Scientist: What surface does this minibinder cover on its target, a bacterial DUF4242 domain-containing protein?

The target sequence is: MDVSAVLIQLKPDVLENVEAWKEELNARKDEAIETLRVEGVHVESWFHLELEGNDYLIAYMRADDIAKAEQIGKASNFSIDQVHKQFKSNWMKVFPATLLVDLENKSDEVE

The starting binder, 69 residues long, is: GKTPVEKAADLMTYADFARAAALIQRLIDENAGDSELAAALERLMAETIDAYLDKMDRETGQPFKSVRR

Modelled complex:
Amino acid sequence: MDVSAVLIQLKPDVLENVEAWKEELNARKDEAIETLRVEGVHVESWFHLELEGNDYLIAYMRADDIAKAEQIGKASNFSIDQVHKQFKSNWMKVFPATLLVDLENKSDEVE
Amino acid sequence: GKTPVEKAADLMTYADFARAAALIQRLIDENAGDSELAAALERLMAETIDAYLDKMDRETGQPFKSVRR
Repeated sequence: MDVSAVLIQLKPDVLENVEAWKEELNARKDEAIETLRVEGVHVESWFHLELEGNDYLIAYMRADDIAKAEQIGKASNFSIDQVHKQFKSNWMKVFPATLLVDLENKSDEVE
Repeated sequence: GKTPVEKAADLMTYADFARAAALIQRLIDENAGDSELAAALERLMAETIDAYLDKMDRETGQPFKSVRR
């Protein structure tokens, strides 16, 4: 299991584009989830926060192999992946995070 | 050599790219009944996005294209 998080600083005045992107993913959720299945991604979560007058996203992912997921995503023919690639035009800087500890309570999955 | 799309993308501001992408998307929607034309327009959209992200990566030194998704 690979686990990653990145902090992404957004360009100024792009929050309406973040909202539009969020609405598109929710409207096409089944297609988005199919991209996760193909890539071996188990969890993908996105967060927004404001810090010192700037807007940021946090992208969190759990996958079988993140390097492979990136390769598969690069080659993707899913139209939802074009929406995401276009969304990246709103980004200003990426700050990868270092995983310190990964705790998973699997008792919630017991039948 | 660079394609005309790549040359144009190198000259685009963010606002230029946003307008170009919106225009191409409108053309795709207006021509949804012509599958060959719509597919060609979708390829143009993909090429335009890719070229603009290449420009962003080169100008900023950031790894935007390689970040997952």

Colleague: It covers a largely polar helix and the neighboring strand. The binder's second and third helices lie against the target's Lys85, Gln86, Lys88 and Ser89, while its C-terminal loop runs past target residues Trp91 to Val94 and reaches the acidic Glu39, Glu44 and Asp81. All structures and effects here come from computation, not from experiment. Each mutant is compared with the template, meaning the best design so far.

Scientist: What does F64M do in the binder's terminal loop?

Colleague: It leaves predicted binding about the same, so the template stays. Like Phe64, methionine rests against the target's Trp91, Met92 and Val94 and makes a backbone hydrogen bond to Lys88. It loses contact with target Lys93, but the aromatic ring appears dispensable.

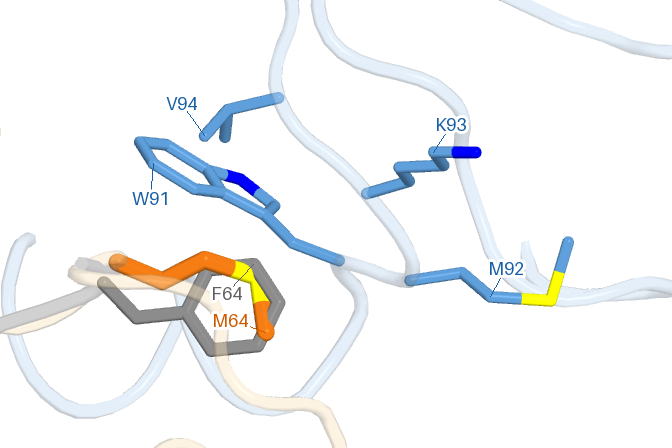
F64M is shown with the old side chain gray, the new one orange, and target Trp91, Met92, Lys93 and Val94 blue. Dashes in these pictures mark polar contacts in a single prediction; only those that persist from model to model count as bonds in the text.

Scientist: And L53Q, in the third helix, together with F64L?

Colleague: That mutant comes out behind in the prediction. The binder's Leu53 lies against target Lys85 and Lys88, and polar glutamine may suit their hydrocarbon stems less well. There is no reliable model of the new contacts, however, and either substitution could be responsible.

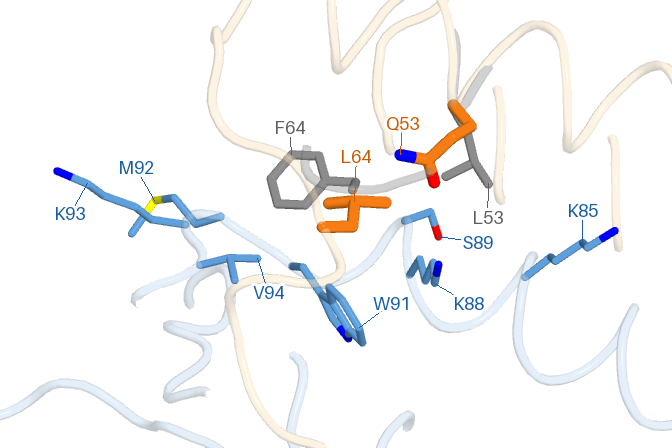
F64L and L53Q are laid onto the template's pose near target Lys85, Lys88 and Trp91 to Val94.

Scientist: What about L53W alone?

Colleague: It is predicted to destabilize the complex greatly. The mutant cannot be placed with confidence, but the bulky indole probably does not fit where leucine nestles against the target's lysines. Being hydrophobic seems insufficient here.

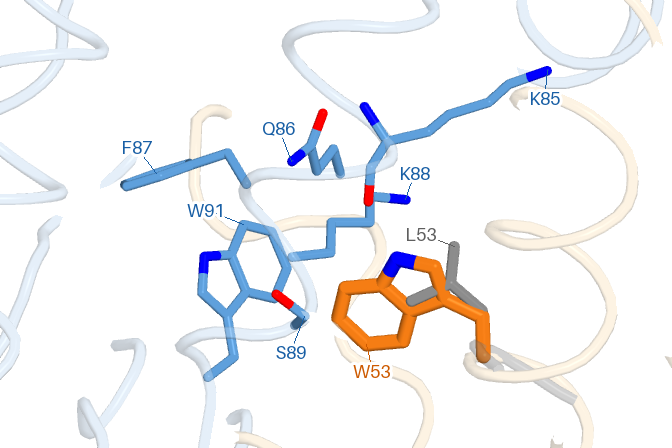
L53W is laid onto the template's pose beside target Lys85, Lys88 and Ser89.

Scientist: How does Y14F in the second helix fare with I49N in the third?

Colleague: This mutant is much less likely to bind, by the model, and its position is uncertain. The binder's Tyr14 touches target Lys11 and Ser89 and hydrogen-bonds to Asn17 and Asn90, while its Ile49 sits against target Lys85 and Gln86. Phenylalanine removes a hydroxyl and asparagine replaces a nonpolar surface, so either change could be costly.

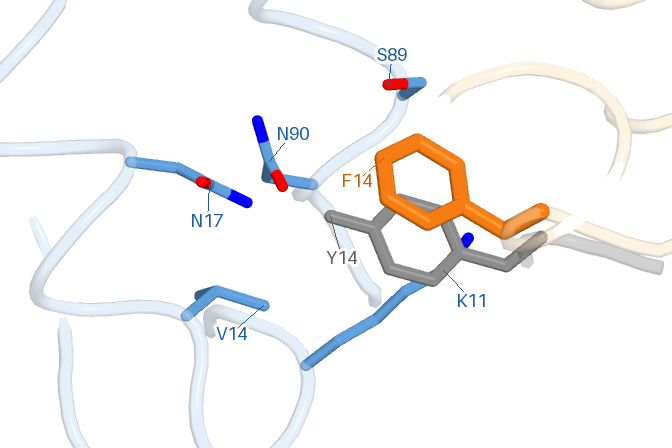
Y14F is laid onto the template's pose among target Lys11, Asn17, Ser89 and Asn90.

Scientist: What happens with R68G, near the binder's C-terminus?

Colleague: It is predicted to strengthen binding and becomes the template. Arg68 forms salt bridges with target Glu39 and Glu44 and leans on Met61, whereas glycine only grazes target Met61 and Glu70. The binder's Val67 gains contact with target Val6, and its Arg69 reaches target Leu36 while losing a backbone hydrogen bond to Lys88. Glycine's flexibility may let its neighbors settle better, outweighing the lost salt bridges.

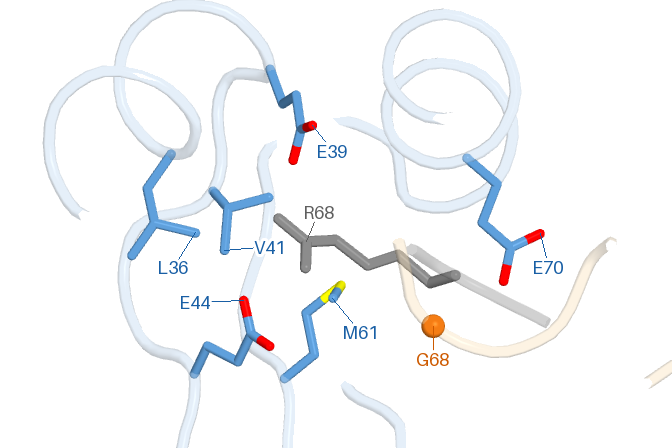
R68G is shown with target Leu36, Glu39, Glu44, Met61 and Glu70.

Scientist: With Gly68 in place, what do A46Q and S66H do?

Colleague: They fall far behind in the prediction. The binder's Ala46, in the third helix, only brushes target Gln82, and its Ser66, in the loop, hardly meets target Glu70. Larger side chains might crowd the interface, but the mutant has no dependable structure, and such light contacts do not explain the loss.

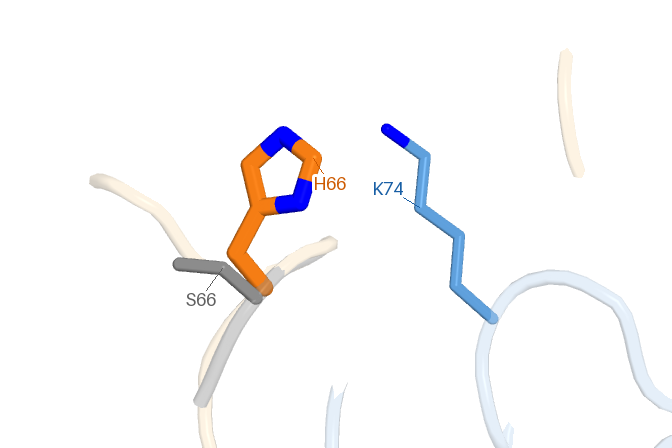
S66H is shown beside target Lys74.

Scientist: And the loop substitutions F64W and G68Y together?

Colleague: They are predicted to weaken binding sharply, leaving no trustworthy arrangement to inspect. Tryptophan may be too large for Phe64's place against target Trp91 to Val94, and tyrosine may take away the freedom that glycine gives the loop. Their effects cannot be separated.

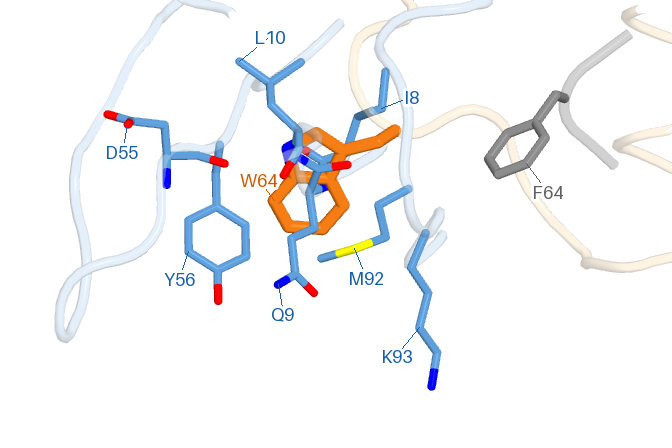
F64W is laid onto the template's pose near target Ile8, Tyr56, Met92 and Lys93.

Scientist: What about A21M, in the second helix, with F64I?

Colleague: The pair is predicted to stabilize the complex, and both substitutions join Gly68 in the template. The binder's Ala21 scarcely reaches target Gln86, while the longer methionine lies against it. Ile64 keeps contact with target Trp91 and Met92 but gives up Lys93, Val94 and the backbone hydrogen bond to Lys88, and the binder's Pro63 now meets Val94. The gain could come from the helix, the loop or both.

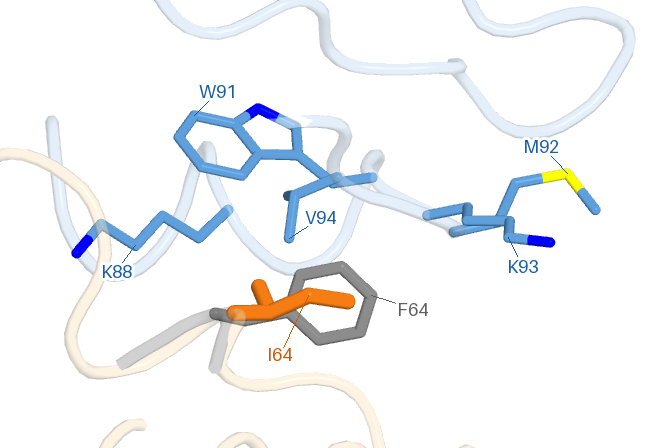
F64I is shown with target Lys88 and Trp91 to Val94.

Scientist: How does Y14L compare with that template?

Colleague: It comes out about level in the prediction and is not kept. Leucine still touches target Ser89 but loses tyrosine's contact with Lys11 and its hydrogen bonds to Asn17 and Asn90. The binder's Arg69 also leaves target Leu36. Those hydrogen bonds may add little overall, perhaps because water can replace them.

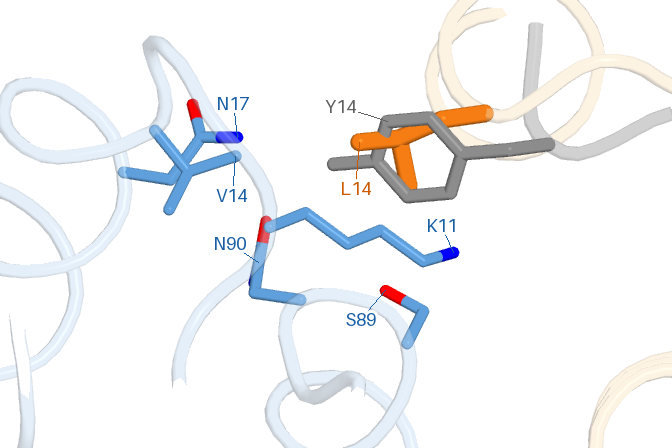
Y14L is shown among target Lys11, Asn17, Ser89 and Asn90.

Scientist: What does I49Y do in the third helix?

Colleague: By the model, it makes binding far less likely. The new contacts are uncertain, but a long aromatic side chain may not fit where isoleucine meets target Lys85 and Gln86. The mutant containing I49N is also consistent with a preference for a compact, nonpolar residue.

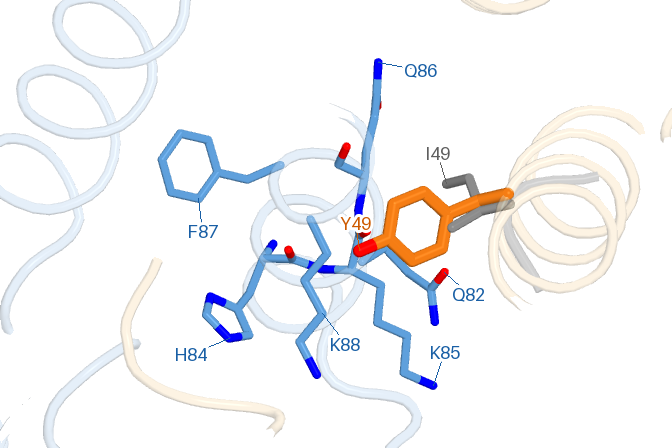
I49Y is laid onto the template's pose near target Gln82, Lys85 and Gln86.

Scientist: And F17E, in the second helix?

Colleague: It is predicted to destabilize the complex severely. The binder's Phe17 covers target Gln86 and Ser89, whereas glutamate offers just a hydrogen bond to Ser89. Its Tyr14 also loses target Lys11, although its Ile49 gains target Gln82. The hydrogen bond probably cannot repay losing the ring's broad surface and partly burying a charge.

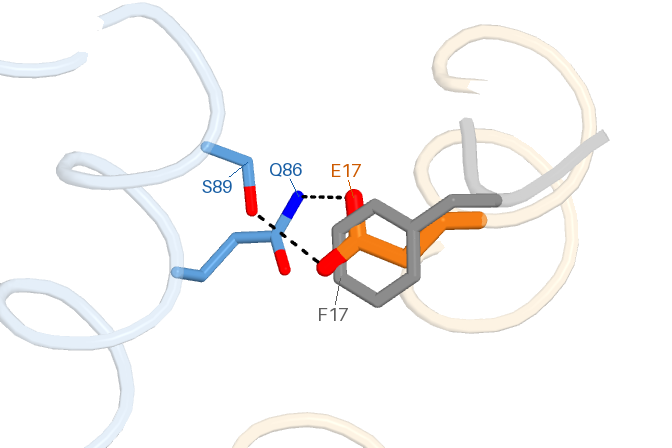
F17E is shown against target Gln86 and Ser89.

Scientist: What about V67Q with R69H, at the end of the loop?

Colleague: That mutant comes out far behind in the prediction, with no clear placement. In the template, Val67 fits against the target's nonpolar Val6, Trp91 and Val94. The binder's Arg69 hydrogen-bonds to target Thr35 and forms salt bridges with Glu39, Glu44 and Asp81. Glutamine brings polarity to a greasy patch, and histidine is shorter than arginine and mostly uncharged, so both are plausible causes.

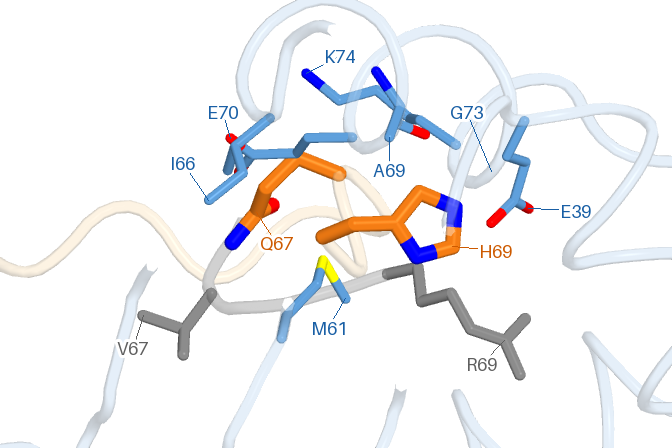
R69H and V67Q are laid onto the template's pose near target Glu39, Met61, Glu70 and Lys74.

Scientist: How does K65W, in the same loop, fare?

Colleague: Predicted binding is much weaker. The binder's Lys65 hydrogen-bonds to target Lys88 through its backbone, which tryptophan could do in principle, so that contact does not explain the result. The mutant's structure is too uncertain to say more.

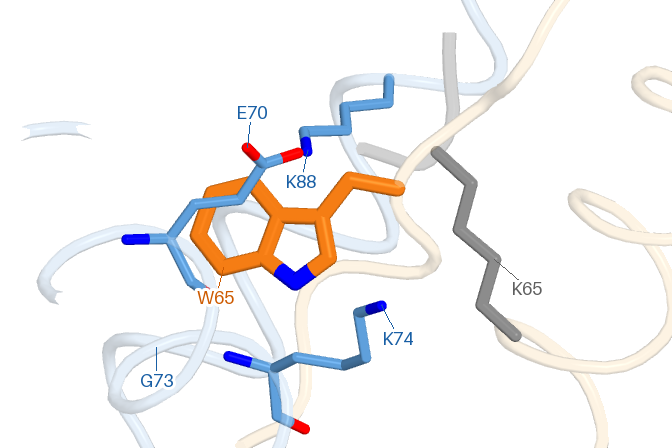
K65W is laid onto the template's pose near target Glu70, Gly73, Lys74 and Lys88.

Scientist: What does Y14H do?

Colleague: It comes out ahead in the prediction and is carried into the template. Histidine keeps tyrosine's contacts with target Lys11 and Ser89 and the hydrogen bond to Asn90. It loses the bond to target Asn17, but now rests against Asn90 and hydrogen-bonds to both the side chain and backbone of Ser89. Since leucine roughly matches tyrosine, the advantage probably lies in how well this smaller ring positions its polar atoms.

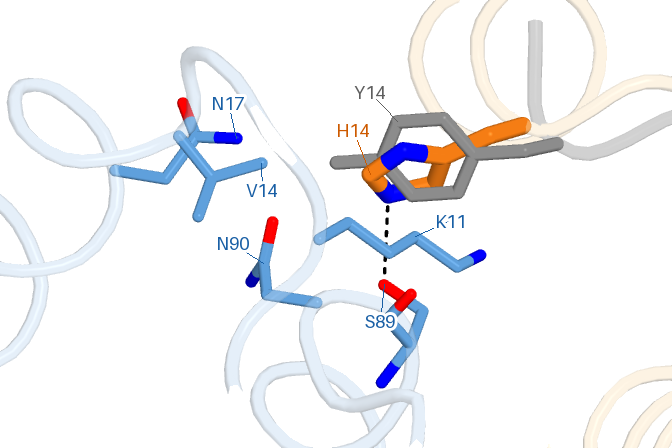
Y14H is shown among target Lys11, Asn17, Ser89 and Asn90.

Scientist: And A46P, in the third helix?

Colleague: The predicted stability of the complex hardly changes, so alanine stays. Proline, like alanine, only skims target Gln82, while the binder's Met45 and Ile49 gain contact with that residue. Proline often disrupts helices but seems tolerated here.

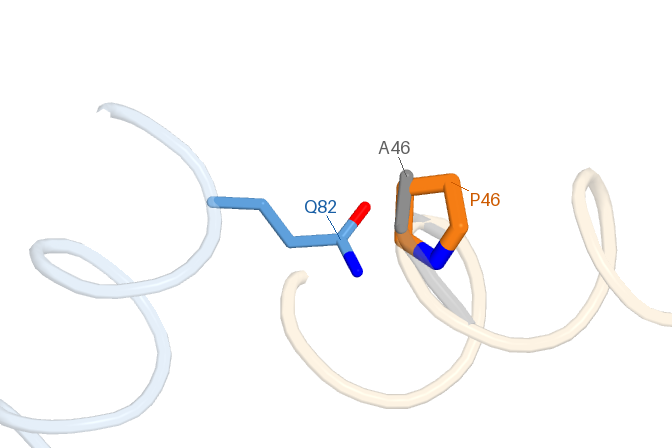
A46P is shown beside target Gln82.

Scientist: What about S66D in the loop?

Colleague: It is about as likely to bind as the template, by the model, and is not adopted. Serine lightly touches target Glu70, Lys74 and Lys88, while aspartate forms a salt bridge with Lys74. The cost of shedding water, or repulsion from target Glu70, may cancel that attraction.

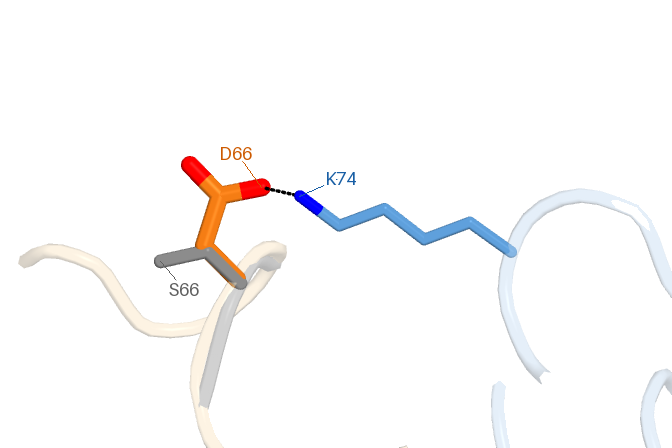
S66D is shown beside target Lys74.

Scientist: How does M21D fare in the second helix?

Colleague: It is predicted to weaken binding greatly, and no convincing bound structure emerges. Aspartate is short and charged, so it probably cannot reproduce methionine's contact with target Gln86. It also favors helices less than either methionine or the starting alanine.

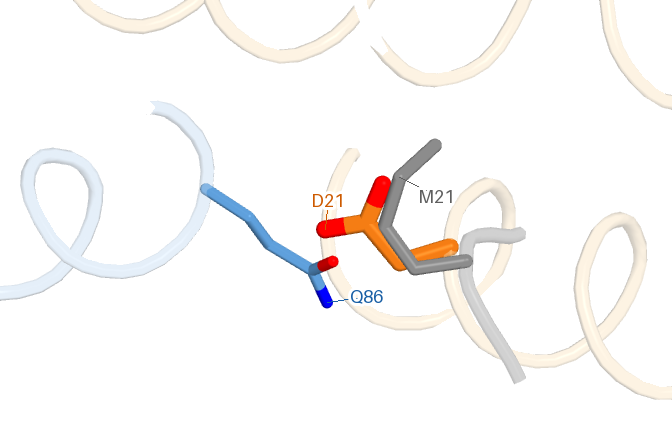
M21D is laid onto the template's pose beside target Gln86.

Scientist: And V67F in the loop?

Colleague: The prediction is roughly a tie, so valine remains. Phenylalanine keeps contact with target Val6 and Val94 and the backbone hydrogen bond to Lys88, but trades Trp91 for Pro96. The backbones of binder Ile64 and Ser66 gain hydrogen bonds to target Lys88 and Lys74, respectively. Meanwhile the binder's Arg69 meets target Glu70 but loses its bonds to Thr35 and Asp81, so gains and losses may balance.

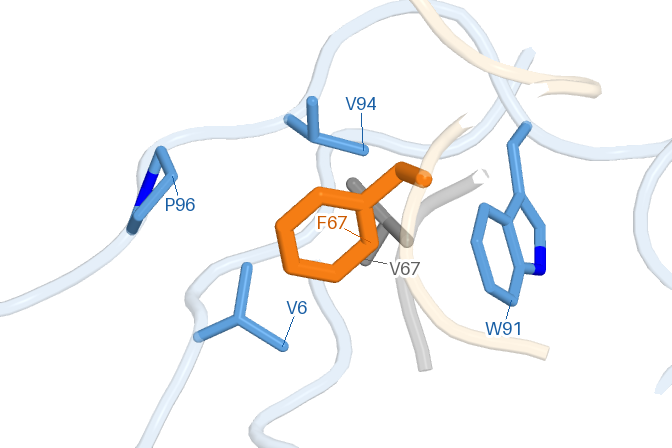
V67F is shown with target Val6, Trp91, Val94 and Pro96.

Scientist: Which design is best overall?

Colleague: The one carrying Y14H, A21M, F64I and R68G. It comes out far ahead of the start in the prediction, and its interface is modelled with confidence.

Its sequence is: GKTPVEKAADLMTHADFARAMALIQRLIDENAGDSELAAALERLMAETIDAYLDKMDRETGQPIKSVGR

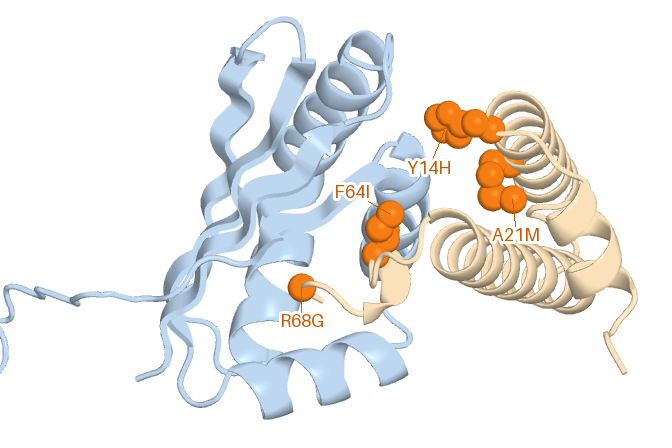
The whole final complex is shown with the target pale blue, the binder pale orange, and side chains that differ from the start as orange spheres.

Scientist: So what does this target want from a binder?

Colleague: The predictions favor well-fitted, largely nonpolar side chains over the target helix from Lys85 to Ser89, supplied by the binder's Phe17, Met21, Ile49 and Leu53, alongside the unvaried Tyr52 and Met56. At binder position 14, they favor histidine, which hydrogen-bonds to target Ser89 and Asn90.

In the binder's loop, they favor a medium-sized hydrophobic residue at 64 against target Trp91 and Met92, valine or phenylalanine at 67 against target Val6 and Val94, and glycine at 68. They also support keeping the binder's Lys65, and its Arg69 facing the acidic patch, though the evidence for Arg69 and for preferring Ile64 comes from paired substitutions.

They argue against negative charge at binder positions 17 and 21, and against large aromatic side chains at 49, 53 and 65. An added salt bridge or hydrogen bond does not by itself mean stronger predicted binding, especially when it replaces close nonpolar contact.